# Two helices against a CHRD domain

The target is a CHRD domain-containing protein, and the sequence shown may represent just one domain of it. Its site spans a set of strands and their neighbouring loops, where a 91-residue minibinder lays its first two helices.

Target sequence: MHRMLRLSLLACAALLSAAPLAHAEMIMLKSELKAANEVPPNASTASGAAEASFDTSTKTLTWKVTFSGLSGPPIGAHFHGPSEPGKTAGIVLPFKSPEPPITGAAALTDAQAADLLAGKWYANIHTQANPGGEIRGQMTRQ

Starting binder sequence: MEEPREGESPRDRAYREEVGRVLLIFFVRYAPDGEIRKYWELAKEALRASGPEEYDEVAIEILERMARELGLDVDMEELRRALRRVRERFQ

The target's strands present Ile75, Gly76 and a polar patch of His78, His80, Tyr122, Asn124 and His126. Its loops add Pro40, Thr88 and the stretch from Gln128 to Gly132. At the outset the binder meets this surface with Leu24 and Val28 on helix 1, and Asp33, Ile36, Arg37 and Trp40 on helix 2.

All structures here are predicted, and every change in binding is a computational model's assessment of them, not a measurement. Each step makes one mutation in the parent sequence, the best design up to that point, and is judged against it.

## Helix 1 and the polar patch

The first step, Glu17→Tyr in helix 1, gives a predicted loss. The glutamate has no stable contact with the target, whereas the tyrosine lies against the target's Gln128 and hydrogen-bonds to it. These added contacts do not explain the loss, and Glu17 stays.

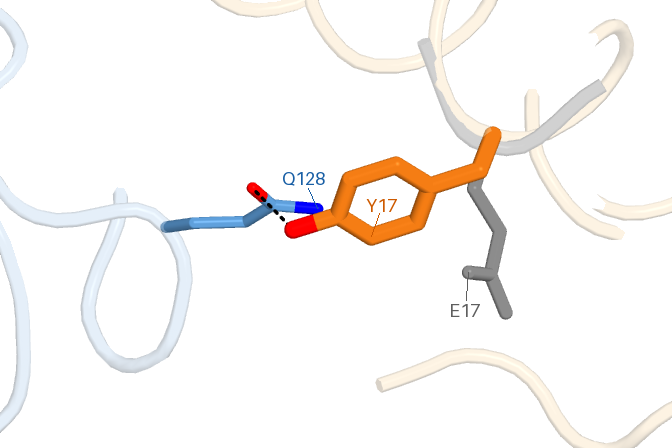
Glu17→Tyr beside Gln128, with the old side chain in gray, the new one in orange and the target in blue. Dashes in these pictures mark polar contacts in a single prediction; the text follows the consensus of the predictions, so the two can differ.

Ile25→Lys, two turns along the helix, is predicted to be tolerated. Isoleucine only grazes the target's Ile75, and lysine settles against it, probably using the hydrocarbon stem of its side chain. The fuller contact brings no clear advantage, so the parent sequence stands.

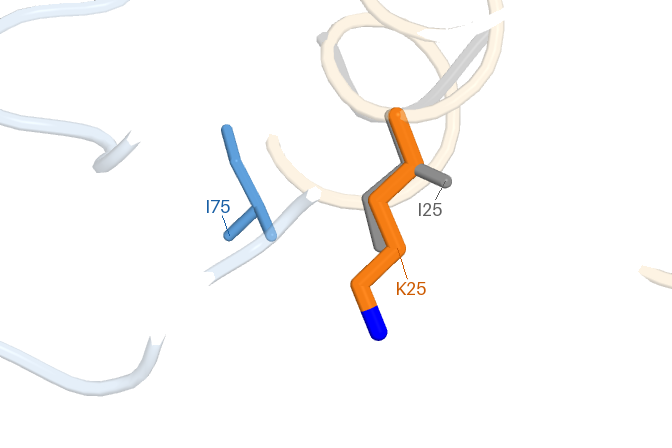
Ile25→Lys beside the target's Ile75.

In helix 2, Asp33→Arg is expected to hurt badly. The aspartate hydrogen-bonds to the target's His80, Tyr122, Asn124 and His126 and rests against Thr88. With arginine, the model cannot place the side chain reliably. A short carboxylate suits a cluster of potential hydrogen-bond donors, and a long, positive side chain that is itself a donor is probably a poor match.

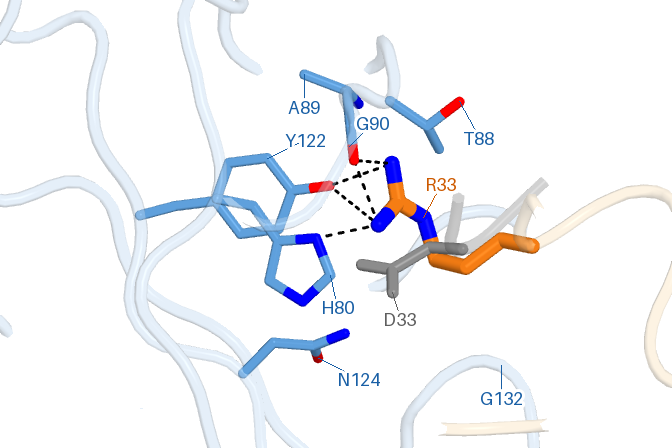
Asp33→Arg with the target's His80, Thr88, Tyr122 and Asn124.

## Around the target's Pro131

Leu24→Ala, in helix 1, is predicted to be advantageous. Leucine presses on the target's Ile75, Gln128 and Pro131, while alanine merely brushes Ile75 and Pro131. Other binder residues engage instead: the backbone of Glu17 hydrogen-bonds to Gln128, Arg21 leans on Gln128, and Val28 reaches Pro131. The leucine may have been acting as a spacer, its removal letting the helix sit more snugly. The Ala24 design becomes the parent sequence.

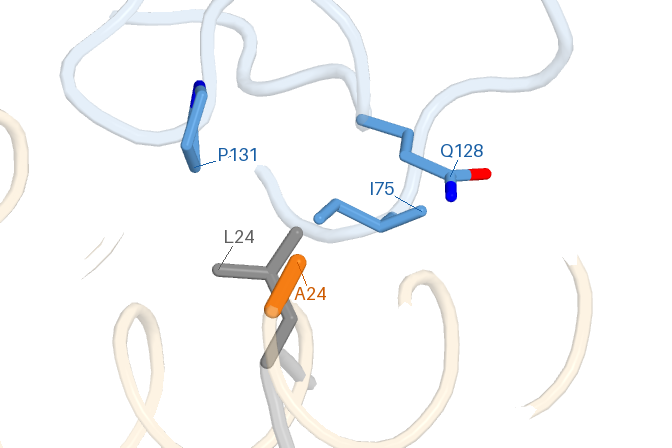
Leu24→Ala with the target's Ile75, Gln128 and Pro131.

A large predicted loss follows Trp40→Phe in helix 2. In the current parent sequence, tryptophan covers the target's Gln128 and Pro131 and hydrogen-bonds to the Gln128 backbone. Phenylalanine retains only Pro131, while the binder's Val28 trades Pro131 for the target's Gly76. The smaller ring lacks both the reach and the NH donor of an indole, and either could account for the damage. Trp40 is kept.

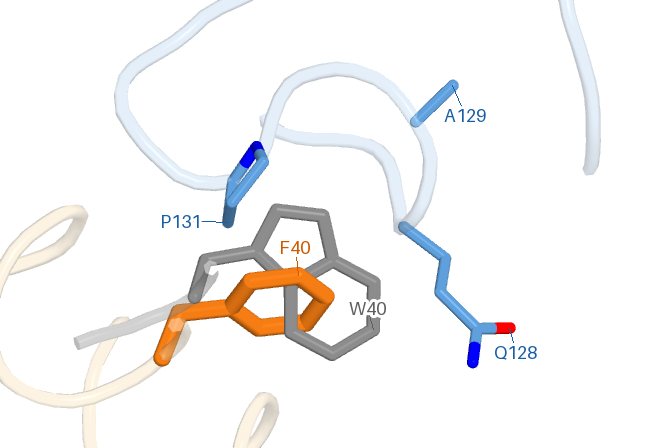
Trp40→Phe with the target's Gln128, Ala129 and Pro131.

Asp33→Trp is predicted to be severely damaging. The aspartate now touches the target's Thr88 and hydrogen-bonds to Tyr122 and Asn124, whereas the position of the tryptophan is too uncertain to assign contacts. Like arginine, it is bulky and has no side-chain acceptor, which suggests a shared reason for the two results.

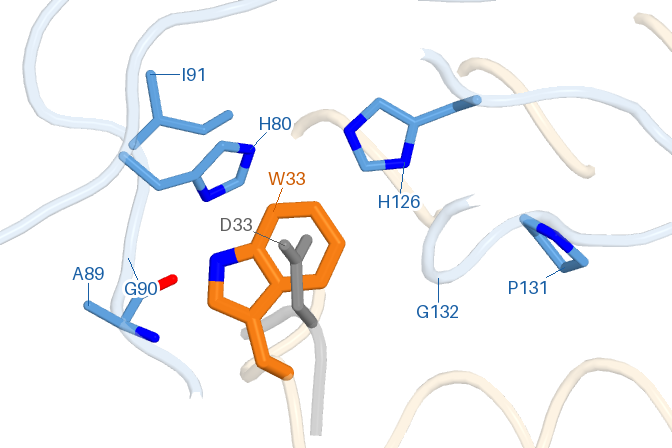
Asp33→Trp with the target's His80, Ile91, His126 and Pro131.

Ile36→Leu, in helix 2, also brings a large predicted loss. Both isomers lie against the target's Pro131 and Gly132, so the contacts offer no explanation. Isoleucine branches closer to the backbone than leucine, and that shape may fit this stretch of loop better. The parent sequence is unchanged.

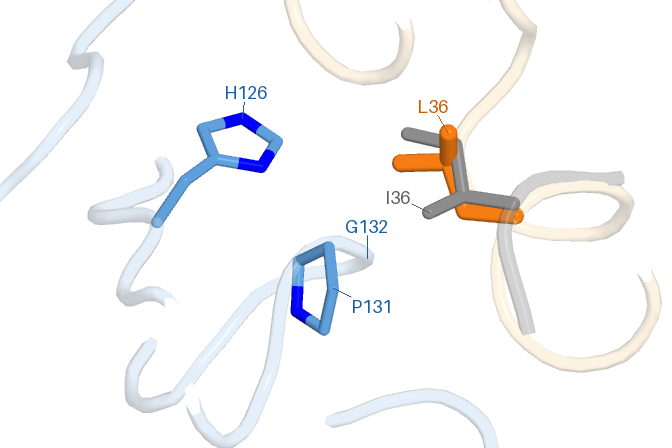
Ile36→Leu with the target's His126, Pro131 and Gly132.

## The outer surface and the polar contacts

Arg89→Lys, in helix 4, is predicted to make no real difference. Neither side chain holds a contact with the target, and the positive charge is conserved. The mutation is not adopted.

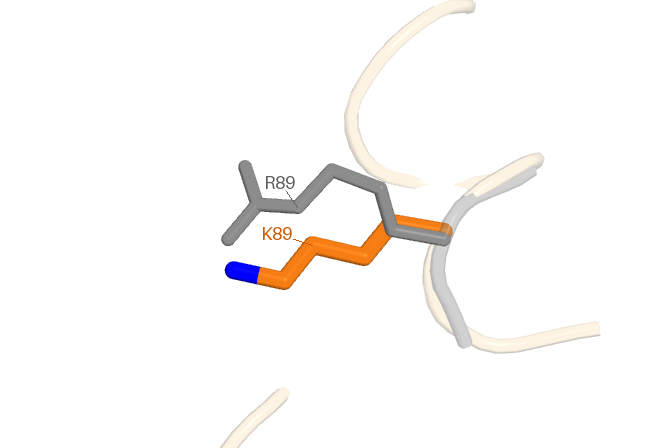
Arg89→Lys, with no target residue near enough to be drawn.

Back in helix 1, Glu17→Arg yields a predicted gain. Both residues hydrogen-bond to the target's Gln128 through the backbone, and the only new contact is between the binder's Arg21 and the target's Ile75. Since the arginine side chain has no steady partner, the cause is uncertain, though removing a negative charge may contribute. Arg17 joins Ala24 in the parent sequence.

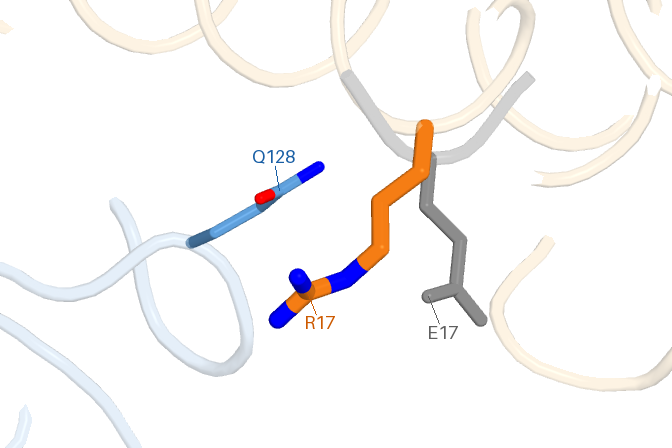
Glu17→Arg beside the target's Gln128.

Asp33→Glu is predicted to be tolerated. Glutamate preserves the hydrogen bonds to the target's Tyr122 and Asn124 and the contact with Thr88, and it also rests on Tyr122 and Gly132. The binder's Gly34 loses a backbone hydrogen bond to Thr88. Set beside arginine and tryptophan, this suggests that the carboxylate matters more than its exact reach. With no net gain, Asp33 remains.

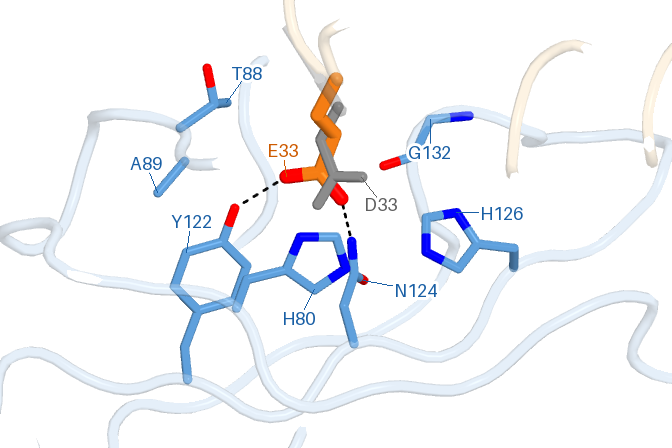
Asp33→Glu with the target's Thr88, Tyr122, Asn124 and Gly132.

Arg37→Asn, in helix 2, is expected neither to help nor to hurt. Arginine lies against the target's Pro40, while the shorter asparagine only skims Pro40 and Gly132. That contact appears to contribute little, and the parent sequence stays as it is.

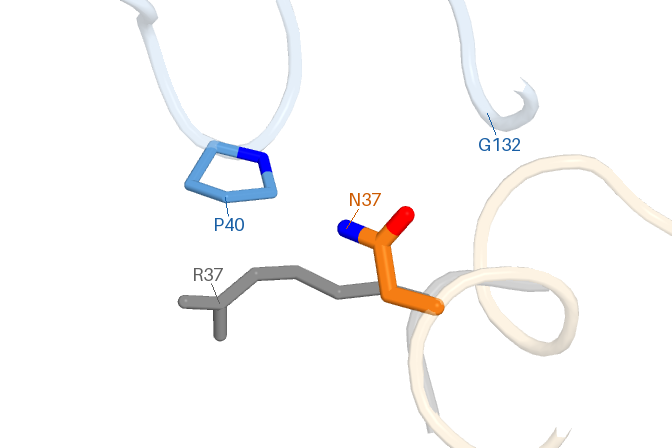
Arg37→Asn with the target's Pro40 and Gly132.

The prediction is also level for Arg17→Tyr. Tyrosine keeps the backbone hydrogen bond to the target's Gln128 and adds a side-chain hydrogen bond and close contact, while the binder's Arg21 leaves Ile75. Tyrosine fell behind glutamate in the first step, yet here it matches the arginine that surpassed glutamate. The preference at position 17 thus seems to depend on whether position 24 is leucine or alanine. Arg17 is retained.

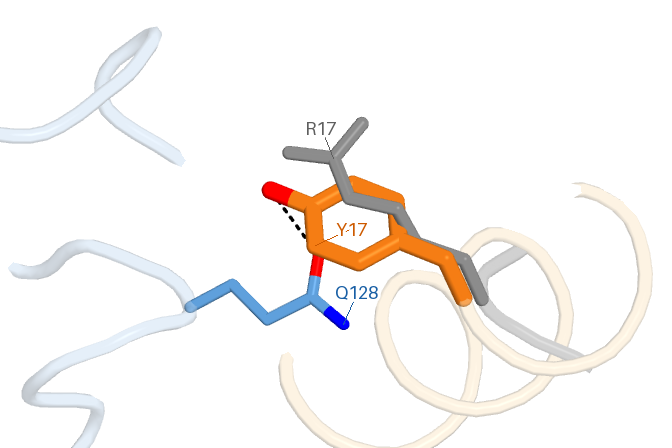
Arg17→Tyr beside the target's Gln128.

## The nonpolar face and the binder's periphery

For Ile36→Ala, the predicted loss is large. Isoleucine spans the target's Pro131 and Gly132, but alanine reaches only Pro131. The binder's Asp33 picks up Gly132, Arg21 parts from Ile75, and the Gly34 hydrogen bond to Thr88 disappears. Alanine probably leaves space unfilled, and because leucine also fares badly, both volume and shape appear to count. Ile36 stays.

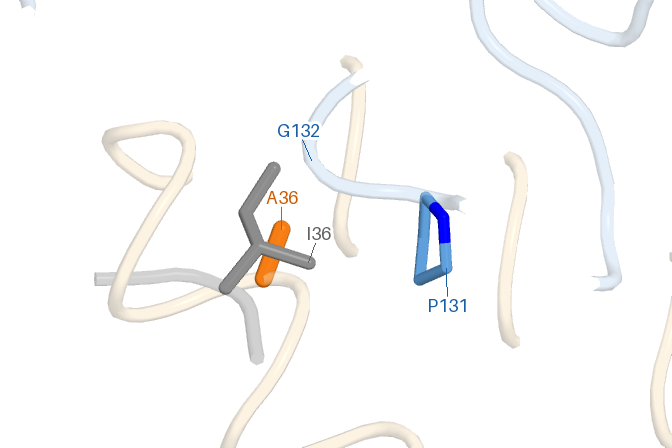
Ile36→Ala with the target's Pro131 and Gly132.

Glu2→Leu, in the binder's N-terminal loop, is predicted to be neutral and is not carried forward. Neither residue engages the target consistently. The binder's Arg21 again loses Ile75 without a penalty, so that contact is unlikely to explain the earlier gain from Arg17.

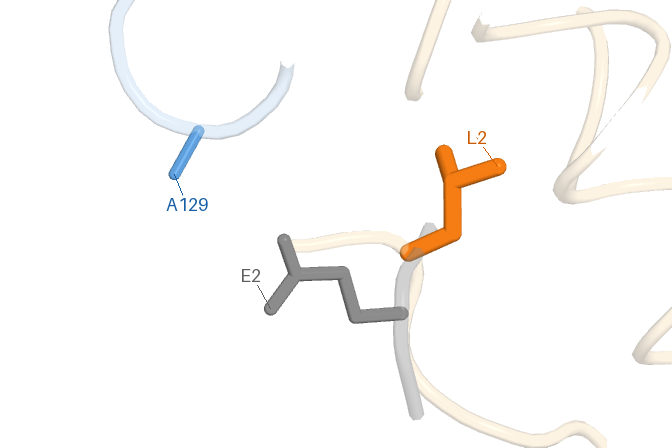
Glu2→Leu near the target's Ala129.

Ile25→Lys, now made alongside Arg17 and Ala24, is once more predicted to be tolerated. This time both side chains sit against the target's Ile75. The position seems able to use either one's hydrocarbon surface, and the isoleucine is left in place.

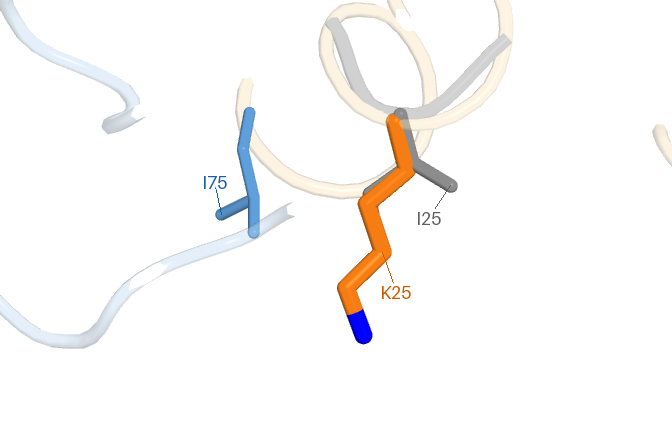
Ile25→Lys with the target's Ile75.

Val28→His, in helix 1, is expected to hurt greatly. Valine nestles among the target's Ile75, His126 and Pro131. Histidine keeps the first two and adds Gly76 and His78, but gives up Pro131. Elsewhere in the binder, Ala24 meets Gln128 and Pro131, Asp33 meets Gly132, and Gly34 loses its hydrogen bond to Thr88. A larger, polar ring may be costly to bury here without a hydrogen-bond partner, and it may disturb the seating of both helices. Val28 remains.

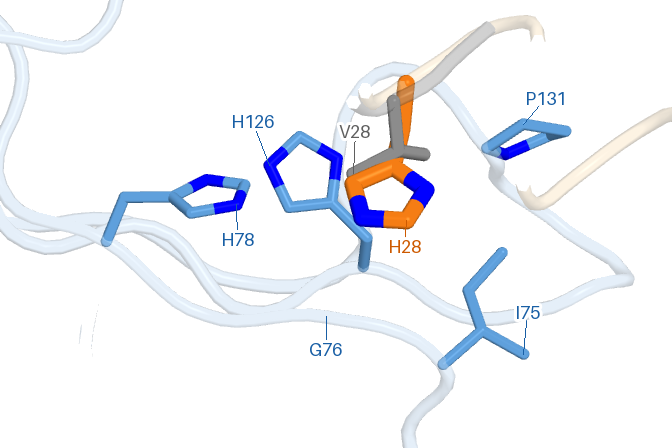
Val28→His with the target's Ile75, Gly76, His78, His126 and Pro131.

No appreciable change is predicted for Lys38→Arg. Although the position lies in helix 2, neither side chain has a lasting contact with the target, and both are positive. Lys38 is kept.

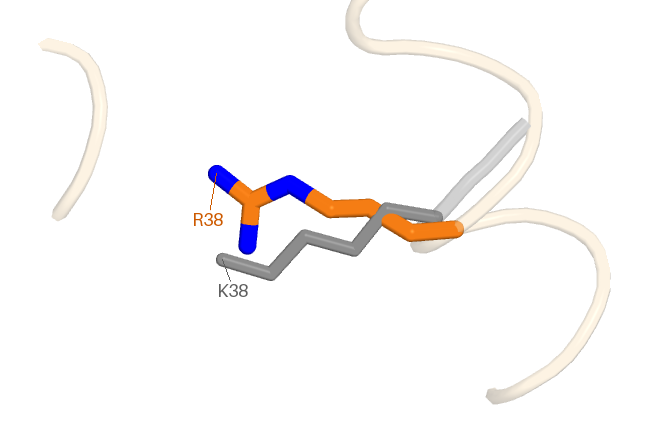
Lys38→Arg, with no target residue within drawing range.

Asp73→Asn, in a binder loop, is predicted to be tolerated. Neither residue makes a steady contact with the target, which may be why losing the charge matters so little. The parent sequence stands.

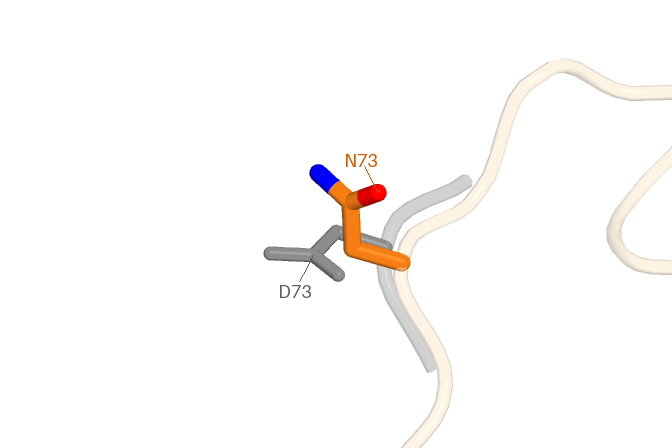
Asp73→Asn, with no target residue close enough to show.

## The assembled interface

The best design carries Leu24→Ala and Glu17→Arg. Together they give a large predicted gain over the starting binder, and the interface is modelled with confidence.

Final binder sequence: MEEPREGESPRDRAYRREVGRVLAIFFVRYAPDGEIRKYWELAKEALRASGPEEYDEVAIEILERMARELGLDVDMEELRRALRRVRERFQ

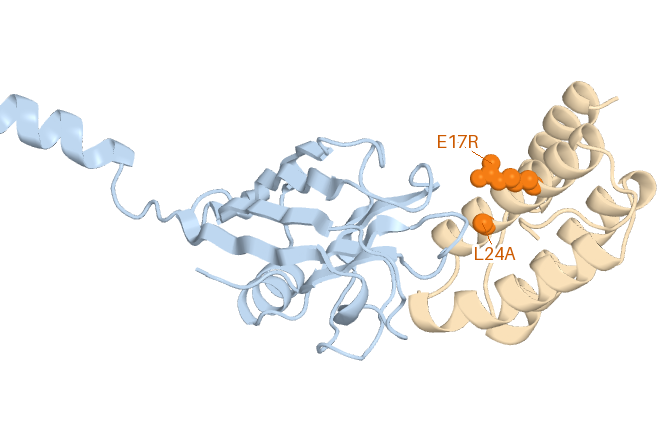
The final complex, with the target in pale blue, the binder in pale orange and the side chains that differ from the start as orange spheres.

## What this target asks of a binder

The predictions favor an interface carried by binder positions 28, 33, 36 and 40. Position 28 suits a compact nonpolar valine against the target's Ile75, His126 and Pro131. Position 33 calls for a carboxylate, aspartate or glutamate, to bond with the target's Tyr122 and Asn124. Isoleucine is preferred at 36, over the target's Pro131 and Gly132, and tryptophan at 40, where it covers Pro131 and donates a hydrogen bond to the Gln128 backbone.

Along helix 1, the predictions favor a small alanine over leucine at 24. With that in place, arginine or tyrosine serves at 17, whose backbone bonds to the target's Gln128. Binder positions 25 and 37 accept the alternatives tried, as do the non-contacting positions 2, 38, 73 and 89.

The mutations to avoid, on these predictions, are arginine or tryptophan at 33, leucine or alanine at 36, phenylalanine at 40, histidine at 28, and tyrosine at 17 while Leu24 remains. Extra contacts alone are a poor guide at this site, where the predictions appear to reward side chains that fit closely and leave their neighbours room to engage.